User: What is the target, and where does the binder sit?

Advisor: It is dUTP diphosphatase, which hydrolyses dUTP. The site includes strands carrying Trp52, Ser53, Trp55, Phe62 and Glu63, and a loop around Ile119. Every structure, gain, loss and neutral effect here is a computational estimate, not a measurement.

User: The target is: MENEARYGDEPTYIVEAPNSTPKVKIKKLHPDAVIPTKAYPTDAGFDLTAVWSGWDNIHKVFEYGFGLSFEIPEGYVGLIFPRSSIYRKDLFLTNCVGVIDAHYRGEVTAKFKSTTDRIPDSYNVGERIAQLVIMPIPQVTFVETDELSETDRGSGGYGSTGI

The starting minibinder is: NRVDKFAEVIHKALSDKSDITAEDVKSDKTLKKMIKSGKGAKPPKSDDDLLQNIADYSVIKAFKGKGLTFEEFDKLNKNLFKELKKAAKQ

In silico complex, binder last:
Amino acid sequence: MENEARYGDEPTYIVEAPNSTPKVKIKKLHPDAVIPTKAYPTDAGFDLTAVWSGWDNIHKVFEYGFGLSFEIPEGYVGLIFPRSSIYRKDLFLTNCVGVIDAHYRGEVTAKFKSTTDRIPDSYNVGERIAQLVIMPIPQVTFVETDELSETDRGSGGYGSTGI
Amino acid sequence: NRVDKFAEVIHKALSDKSDITAEDVKSDKTLKKMIKSGKGAKPPKSDDDLLQNIADYSVIKAFKGKGLTFEEFDKLNKNLFKELKKAAKQ
């Protein structure tokens, strides 16, 4: 919605995603691929269903493929999160959050490592093992400076403002 | 047939170290699909890659809940892969 006004000498604003419903083209790469859905309309993430699994013995990871590739529109990113139920398993998603760039056309996969020094129980093919969030991202330019504005927080961190 | 042959090899290789039964192996639909068509495994790049996938799946499945060390897994996996290669040539 907000086509941000020019500010100063010809600044350019990023068009915000909330005023449009972006279309994300999706291609099945596997006959059993499942188009992501939400369990509830208010959920932030779309379920991702594994259609194949494998073990990478070099990196000691479980790898899962969803049999899908995405065309995420410019100005958006795809984020792959673990399911909230992962705490019941001795697994973690190796990159904490998977990032799917707008130009990525490969198969989307997820890799899990053991939280222990042993082979954990893993997800089965056919399970929903992760979730996808499509999120608008701002375009930014970093401007190096020797000075930053002052704030009440300053360089303070966790608990810096007290009570 | 190949499914039955591989099932016997898998059971023989893993039964003295796990609770897996011959029926567990023979009734595993995912394993059958991997053996017949590679479905359910990471898409194989070669016949050896497919056999490796079958070995990986079989050891992980047979030792579910046992918590194998990576070293224990490697030994079982390498042995099973060799036996599957032999069976595949017969």

All mutations are in the binder, each candidate made from and compared with the running best. Helical Ser58 has no steady target contact. Is complex formation favoured or disfavoured by p.Ser58Ile?

Advisor: Disfavoured, in the prediction. Isoleucine makes no lasting contact either, so the interface offers no explanation.

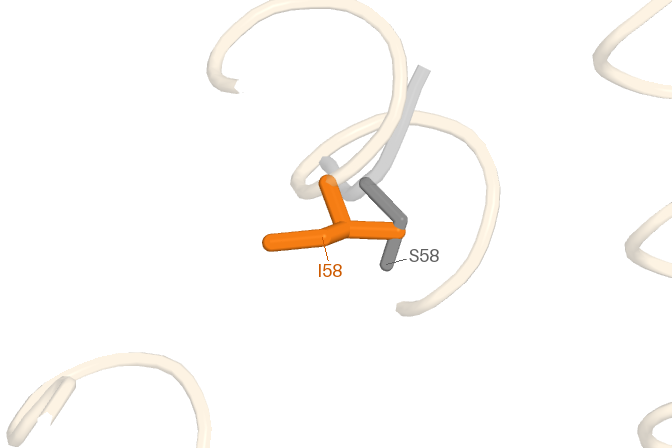
The p.Ser58Ile site has no target residue near enough to draw; close-ups show old side chains gray, new ones orange and target residues blue. Only one of the repeated predictions is pictured each time, with dashes for its possible hydrogen bonds; the text counts only contacts that most of the models share.

User: Loop residue Lys42 touches target Trp52, salt-bridges Glu63 and bonds backbone to backbone with Ser53; Leu68 bonds likewise with target Ile119. With p.Lys42Phe and p.Leu68Phe, does the binder hold on as well?

Advisor: No, it is predicted to hold less well. Phe68 keeps its bond, but Phe42 shifts onto target Gly54, Trp55 and Glu63. Losing lysine's salt bridge and backbone bond may matter, though neither mutation is isolated.

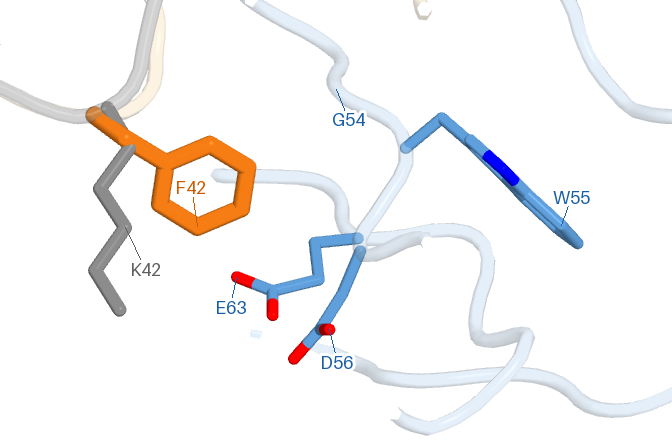
Mutation p.Lys42Phe, old binder overlaid on the new pose, with target Gly54, Trp55, Asp56 and Glu63.

User: In the helices, Ile60 rests on target Trp55 and Phe62, and Glu72 grazes target Arg118. Do p.Ile60Val and p.Glu72Arg reduce binding?

Advisor: Yes, they reduce predicted binding. Val60 reaches only target Phe62, and Arg72 has no steady partner. Either the smaller side chain or positive charge near target Arg118 could be responsible.

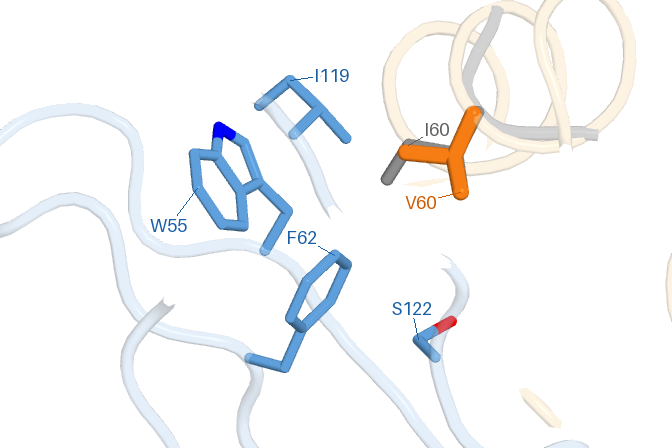
Mutation p.Ile60Val with target Trp55, Phe62, Ile119 and Ser122.

User: Helical Asp74 hydrogen-bonds target Asn57 and salt-bridges target Lys60. Tell me whether p.Asp74Asn leaves binding better or worse.

Advisor: Neither; computed binding looks about equal. The amide keeps the hydrogen bond without the salt bridge, suggesting the charge is dispensable. The running best stands.

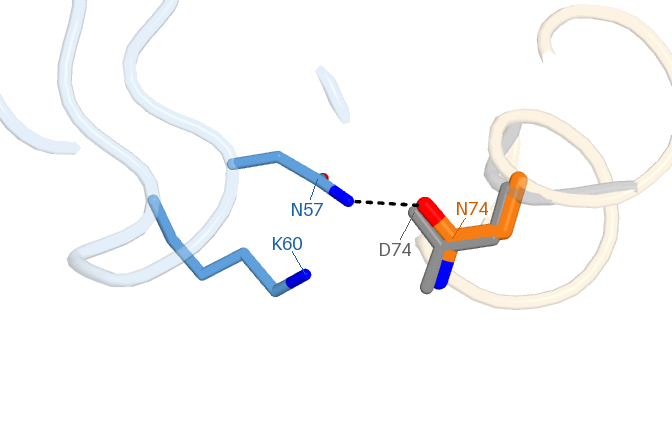
Mutation p.Asp74Asn with target Asn57 and Lys60.

User: Helical Asp56 and Phe73 both touch target Trp55, and Phe73 also meets Ile119. Are p.Asp56Asn and p.Phe73Met harmful or helpful?

Advisor: Roughly neutral in the model, so neither is kept. Both retain their contacts, flexible methionine plausibly covering the same hydrophobic patch as the ring.

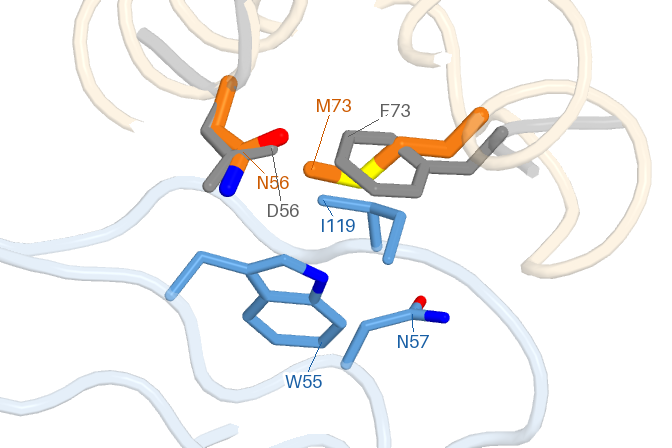
Mutations p.Phe73Met and p.Asp56Asn with target Trp55, Asn57 and Ile119.

User: Helical Phe70 nestles among target Trp55, Lys60, Asp117, Arg118 and Ile119. Is complex formation favoured by p.Phe70Trp?

Advisor: It is predicted to be disfavoured. Tryptophan keeps those neighbours, adds target Pro120 and hydrogen-bonds Asp117's backbone. The contacts do not explain the loss; perhaps the larger ring crowds the pocket.

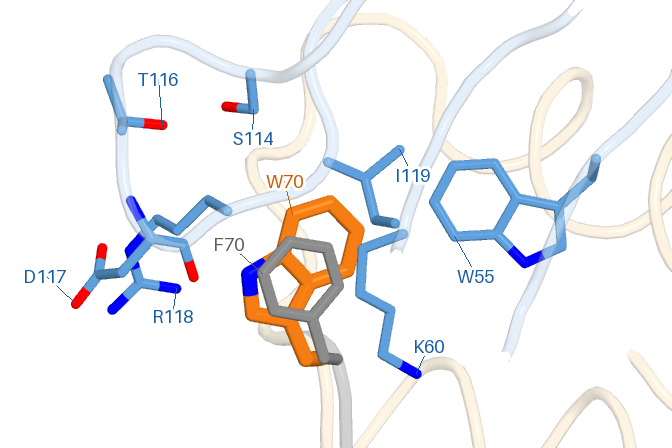
Mutation p.Phe70Trp with target Trp55, Lys60, Ser114 and Thr116 through Ile119.

User: Back to Ile60, against target Trp55 and Phe62. Does the p.Ile60Leu variant hold on as well?

Advisor: Just as well, by prediction, and the running best stays. Leucine touches only Phe62, as valine does, so losing Trp55 alone probably does not explain the valine candidate's decline.

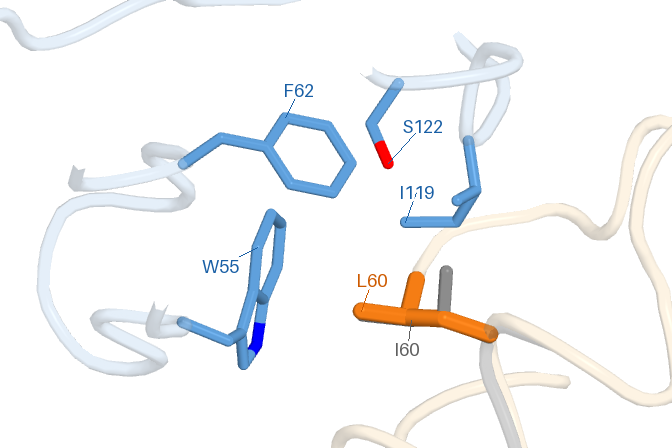
Mutation p.Ile60Leu with target Trp55, Phe62, Ile119 and Ser122.

User: Helical Asn77 has no steady target partner. Does p.Asn77Ser reduce binding?

Advisor: No, it increases predicted binding and joins the running best. Serine has no partner either. Binder Lys39 gains contact with target Pro31, but that also happens in unimproved candidates, so the cause is unclear.

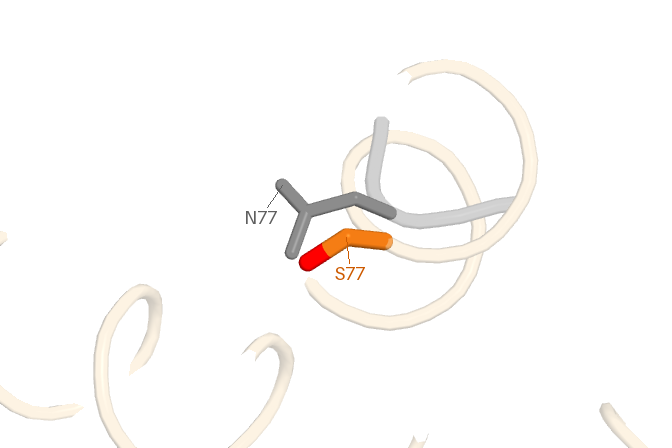
Mutation p.Asn77Ser, with no target residue near enough to draw.

User: In the loop, Gly40 bonds backbone to backbone with target Ser53, and Pro43 leans on Trp52. Tell me whether p.Gly40Ala with p.Pro43Lys binds better or worse.

Advisor: About equally in the model, so both are dropped. Ala40 preserves the bond, while Lys43 leaves the target's Trp52, suggesting that proline's contact is expendable.

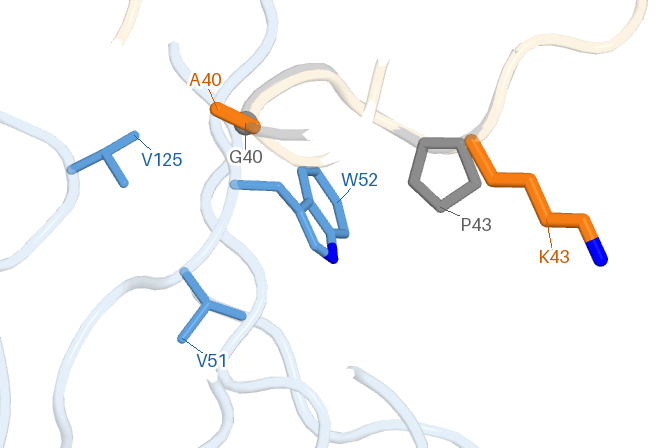
Mutations p.Gly40Ala and p.Pro43Lys with target Val51, Trp52 and Val125.

User: Loop residue Gly65 bonds through its backbone to target Asp121, and Phe73 covers target Trp55 and Ile119. Are p.Gly65Ala and p.Phe73Arg harmful or helpful?

Advisor: Very harmful, as computed. No reliable bound arrangement emerges, so contacts cannot be read. Arginine may bring charge into a hydrophobic patch, or alanine may strain a turn that needs glycine.

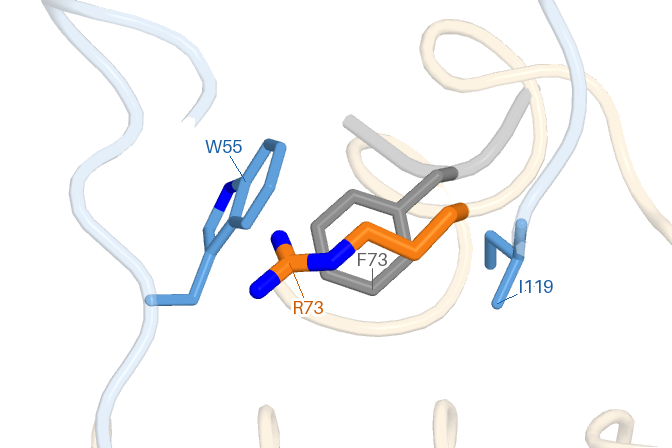
Mutation p.Phe73Arg with target Trp55 and Ile119.

User: Helical Ile54 makes no steady target contact. Is complex formation favoured or disfavoured by p.Ile54Leu?

Advisor: Disfavoured, the model says. Leucine also stays off the target, but binder Lys42 stops resting against target Glu63, hinting at an indirect shift through the binder's own packing.

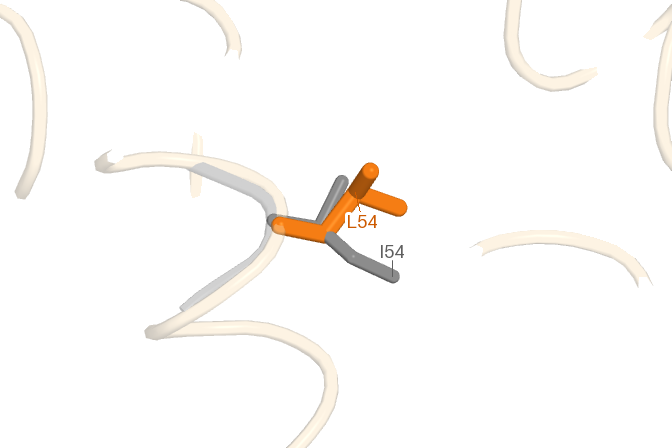
Mutation p.Ile54Leu, with no target residue near enough to draw.

User: In the loops, Lys39 touches target Pro31, and Gly67's backbone bonds to target Arg118. With p.Lys39Arg and p.Gly67Tyr, does the binder hold on as well?

Advisor: Yes, even better by prediction, and both enter the running best. Arg39 keeps Pro31 and salt-bridges target Asp32. Tyr67 keeps the backbone bond, lies against target Asp90, Arg118 and Pro120, and hydrogen-bonds Asp90. Its ring offers surface that glycine lacks, though either mutation could drive the gain.

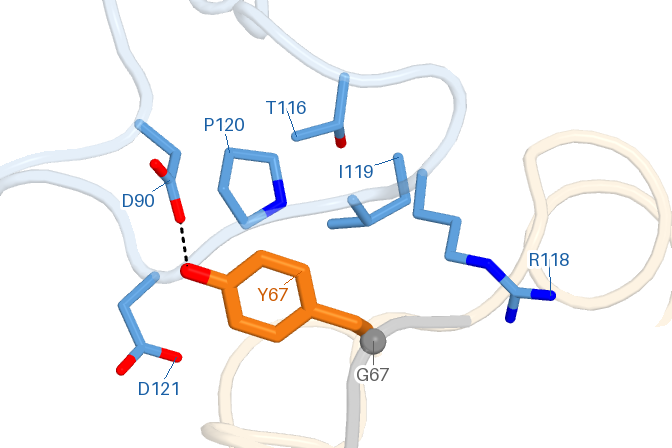
Mutation p.Gly67Tyr with target Asp90, Thr116 and Arg118 through Asp121.

User: Helical Thr30 touches target Val125, and Lys42 engages target Trp52, Ser53 and Glu63. Do p.Thr30Ser and p.Lys42Val reduce binding?

Advisor: Yes, predicted binding falls sharply. Ser30 only brushes Val125, Val42 has no steady contact, and binder Tyr67 loses its hydrogen bonds. Short, uncharged valine cannot replace lysine's salt bridge, which may contribute.

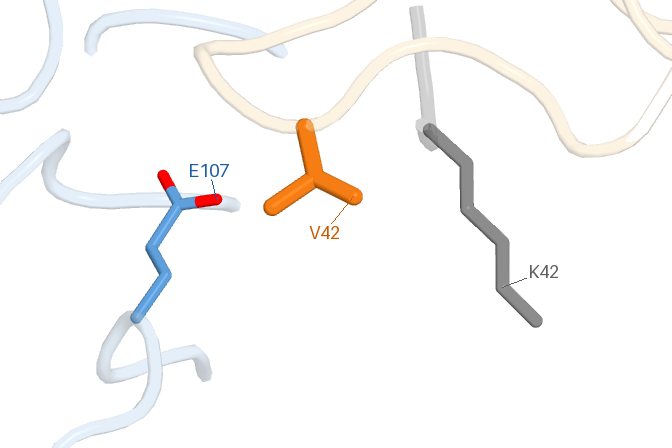
Mutation p.Lys42Val, old binder overlaid on the new pose, with target Glu107.

User: Binder Asp56 sits against target Trp55. Tell me whether p.Asp56Asn alone leaves binding better or worse.

Advisor: Neither; modelled binding is similar, and the running best stands. Asparagine keeps the contact, so shape probably matters more than negative charge.

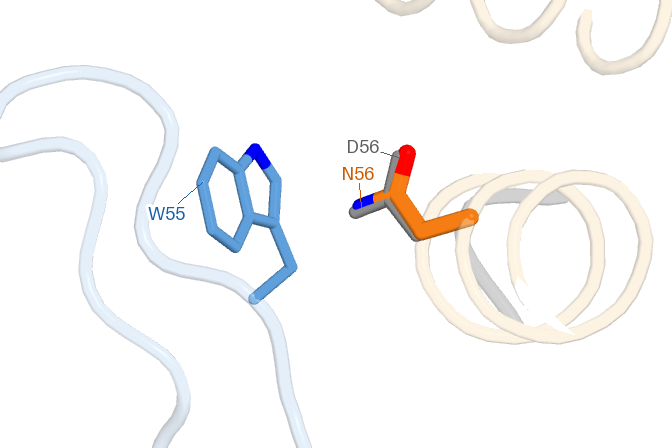
Mutation p.Asp56Asn with target Trp55.

User: Phe73 spans target Trp55 and Ile119. Is p.Phe73His harmful or helpful?

Advisor: Roughly neutral by prediction, and not kept. Histidine touches both, its flat ring apparently serving despite being more polar.

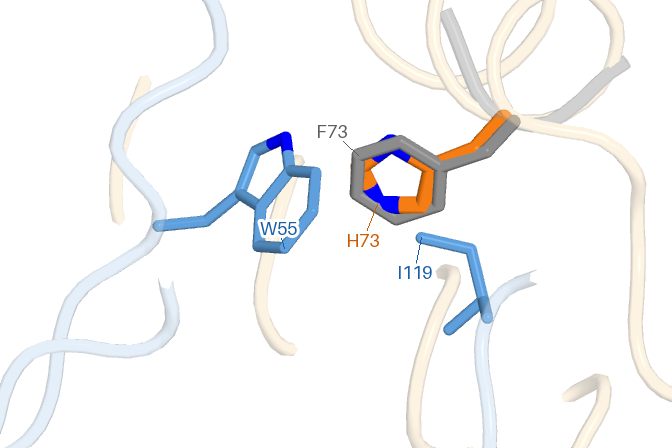
Mutation p.Phe73His with target Trp55 and Ile119.

User: Arg39 touches target Pro31 and pairs with Asp32, while binder Asp56 meets target Trp55. Is complex formation favoured by p.Arg39Gln and p.Asp56Lys?

Advisor: It is strongly disfavoured in the model. Gln39 touches target His30 and Pro31 without a salt bridge, and Lys56 only skims Trp55. Either the lost charge pair or the weakened ring contact could contribute.

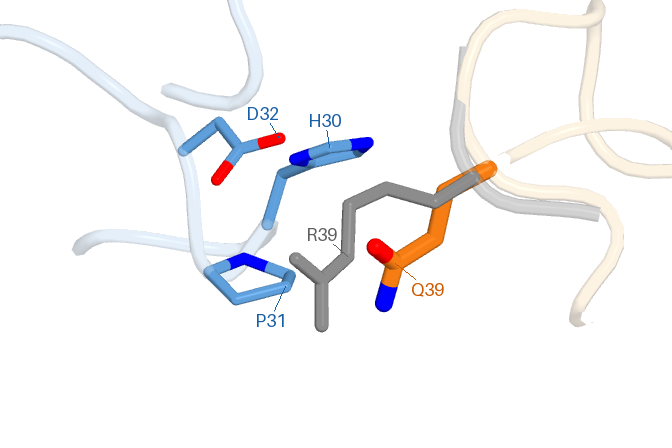
Mutation p.Arg39Gln with target His30, Pro31 and Asp32.

User: Again at Phe73, on target Trp55 and Ile119, does the p.Phe73Ile variant hold on as well?

Advisor: No, it is predicted to hold far less well. Isoleucine keeps Ile119 but misses Trp55, and binder Tyr67 loses target Asp90. Since methionine and histidine touch both, reach and shape seem to matter more than hydrophobicity alone.

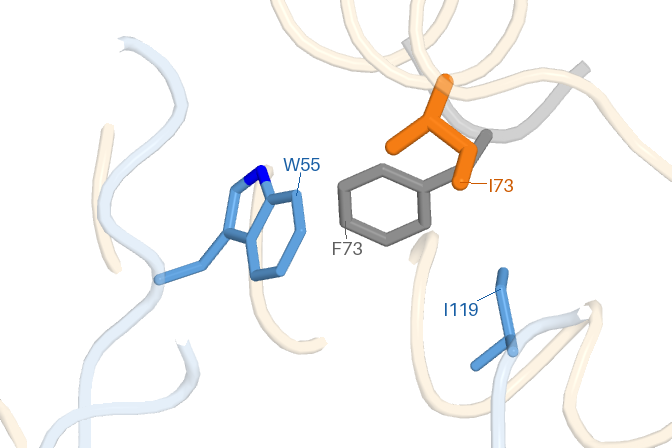
Mutation p.Phe73Ile with target Trp55 and Ile119.

User: Gly40 and Lys42 both bond to target Ser53's backbone, and Lys42 also engages Trp52 and Glu63. Do p.Gly40Tyr and p.Lys42Met reduce binding?

Advisor: Yes, greatly, in the prediction. Both backbone bonds survive, and Tyr40 adds target His30, Val125 and a hydrogen bond to Asp32. Met42 touches target Trp52 and Gly54 but loses Glu63, and binder Tyr67's hydrogen bonds vanish. Every candidate replacing Lys42 loses that salt bridge and fares worse, though each carries another mutation.

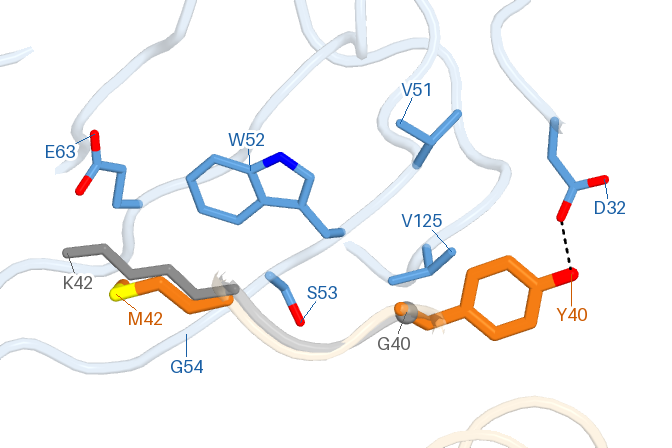
Mutations p.Gly40Tyr and p.Lys42Met with target Asp32, Val51 through Gly54, Glu63 and Val125.

User: Which design is best overall?

Advisor: The one carrying p.Lys39Arg, p.Gly67Tyr and p.Asn77Ser, with a confidently modelled interface and predicted binding far better than the start's.

Its sequence is: NRVDKFAEVIHKALSDKSDITAEDVKSDKTLKKMIKSGRGAKPPKSDDDLLQNIADYSVIKAFKGKYLTFEEFDKLSKNLFKELKKAAKQ

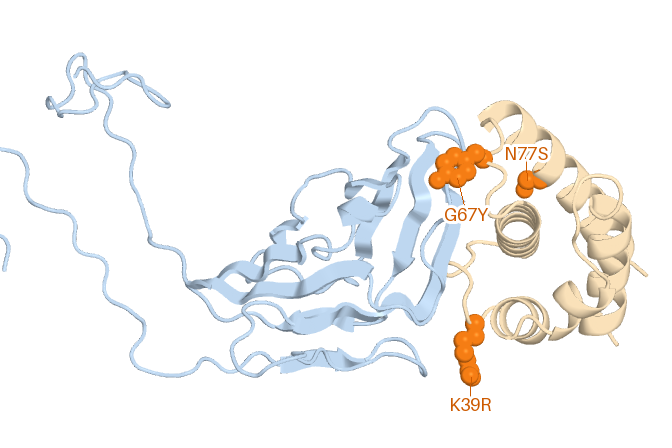
The final complex, target pale blue and binder pale orange, with changed side chains as orange spheres.

User: What does this target want from a binder?

Advisor: The predictions favour covering the target's Trp55, Phe62 and Ile119 with well-fitted binder side chains: phenylalanine at 70, isoleucine or leucine at 60, and phenylalanine, histidine or probably methionine at 73. Around these, they favour Lys42 facing target Glu63, Arg39 facing target Asp32 together with Tyr67 reaching target Asp90, and backbone bonds to target Ser53 and Ile119. Binder positions 56 and 74 accept aspartate or asparagine, and serine is preferred at 77 for unclear reasons.

They argue against tryptophan at binder position 70, isoleucine at 73 and, less certainly, replacing Lys42 or putting positive charge at 56 or 73. Even away from the interface, Ile54 and Ser58 look best left alone.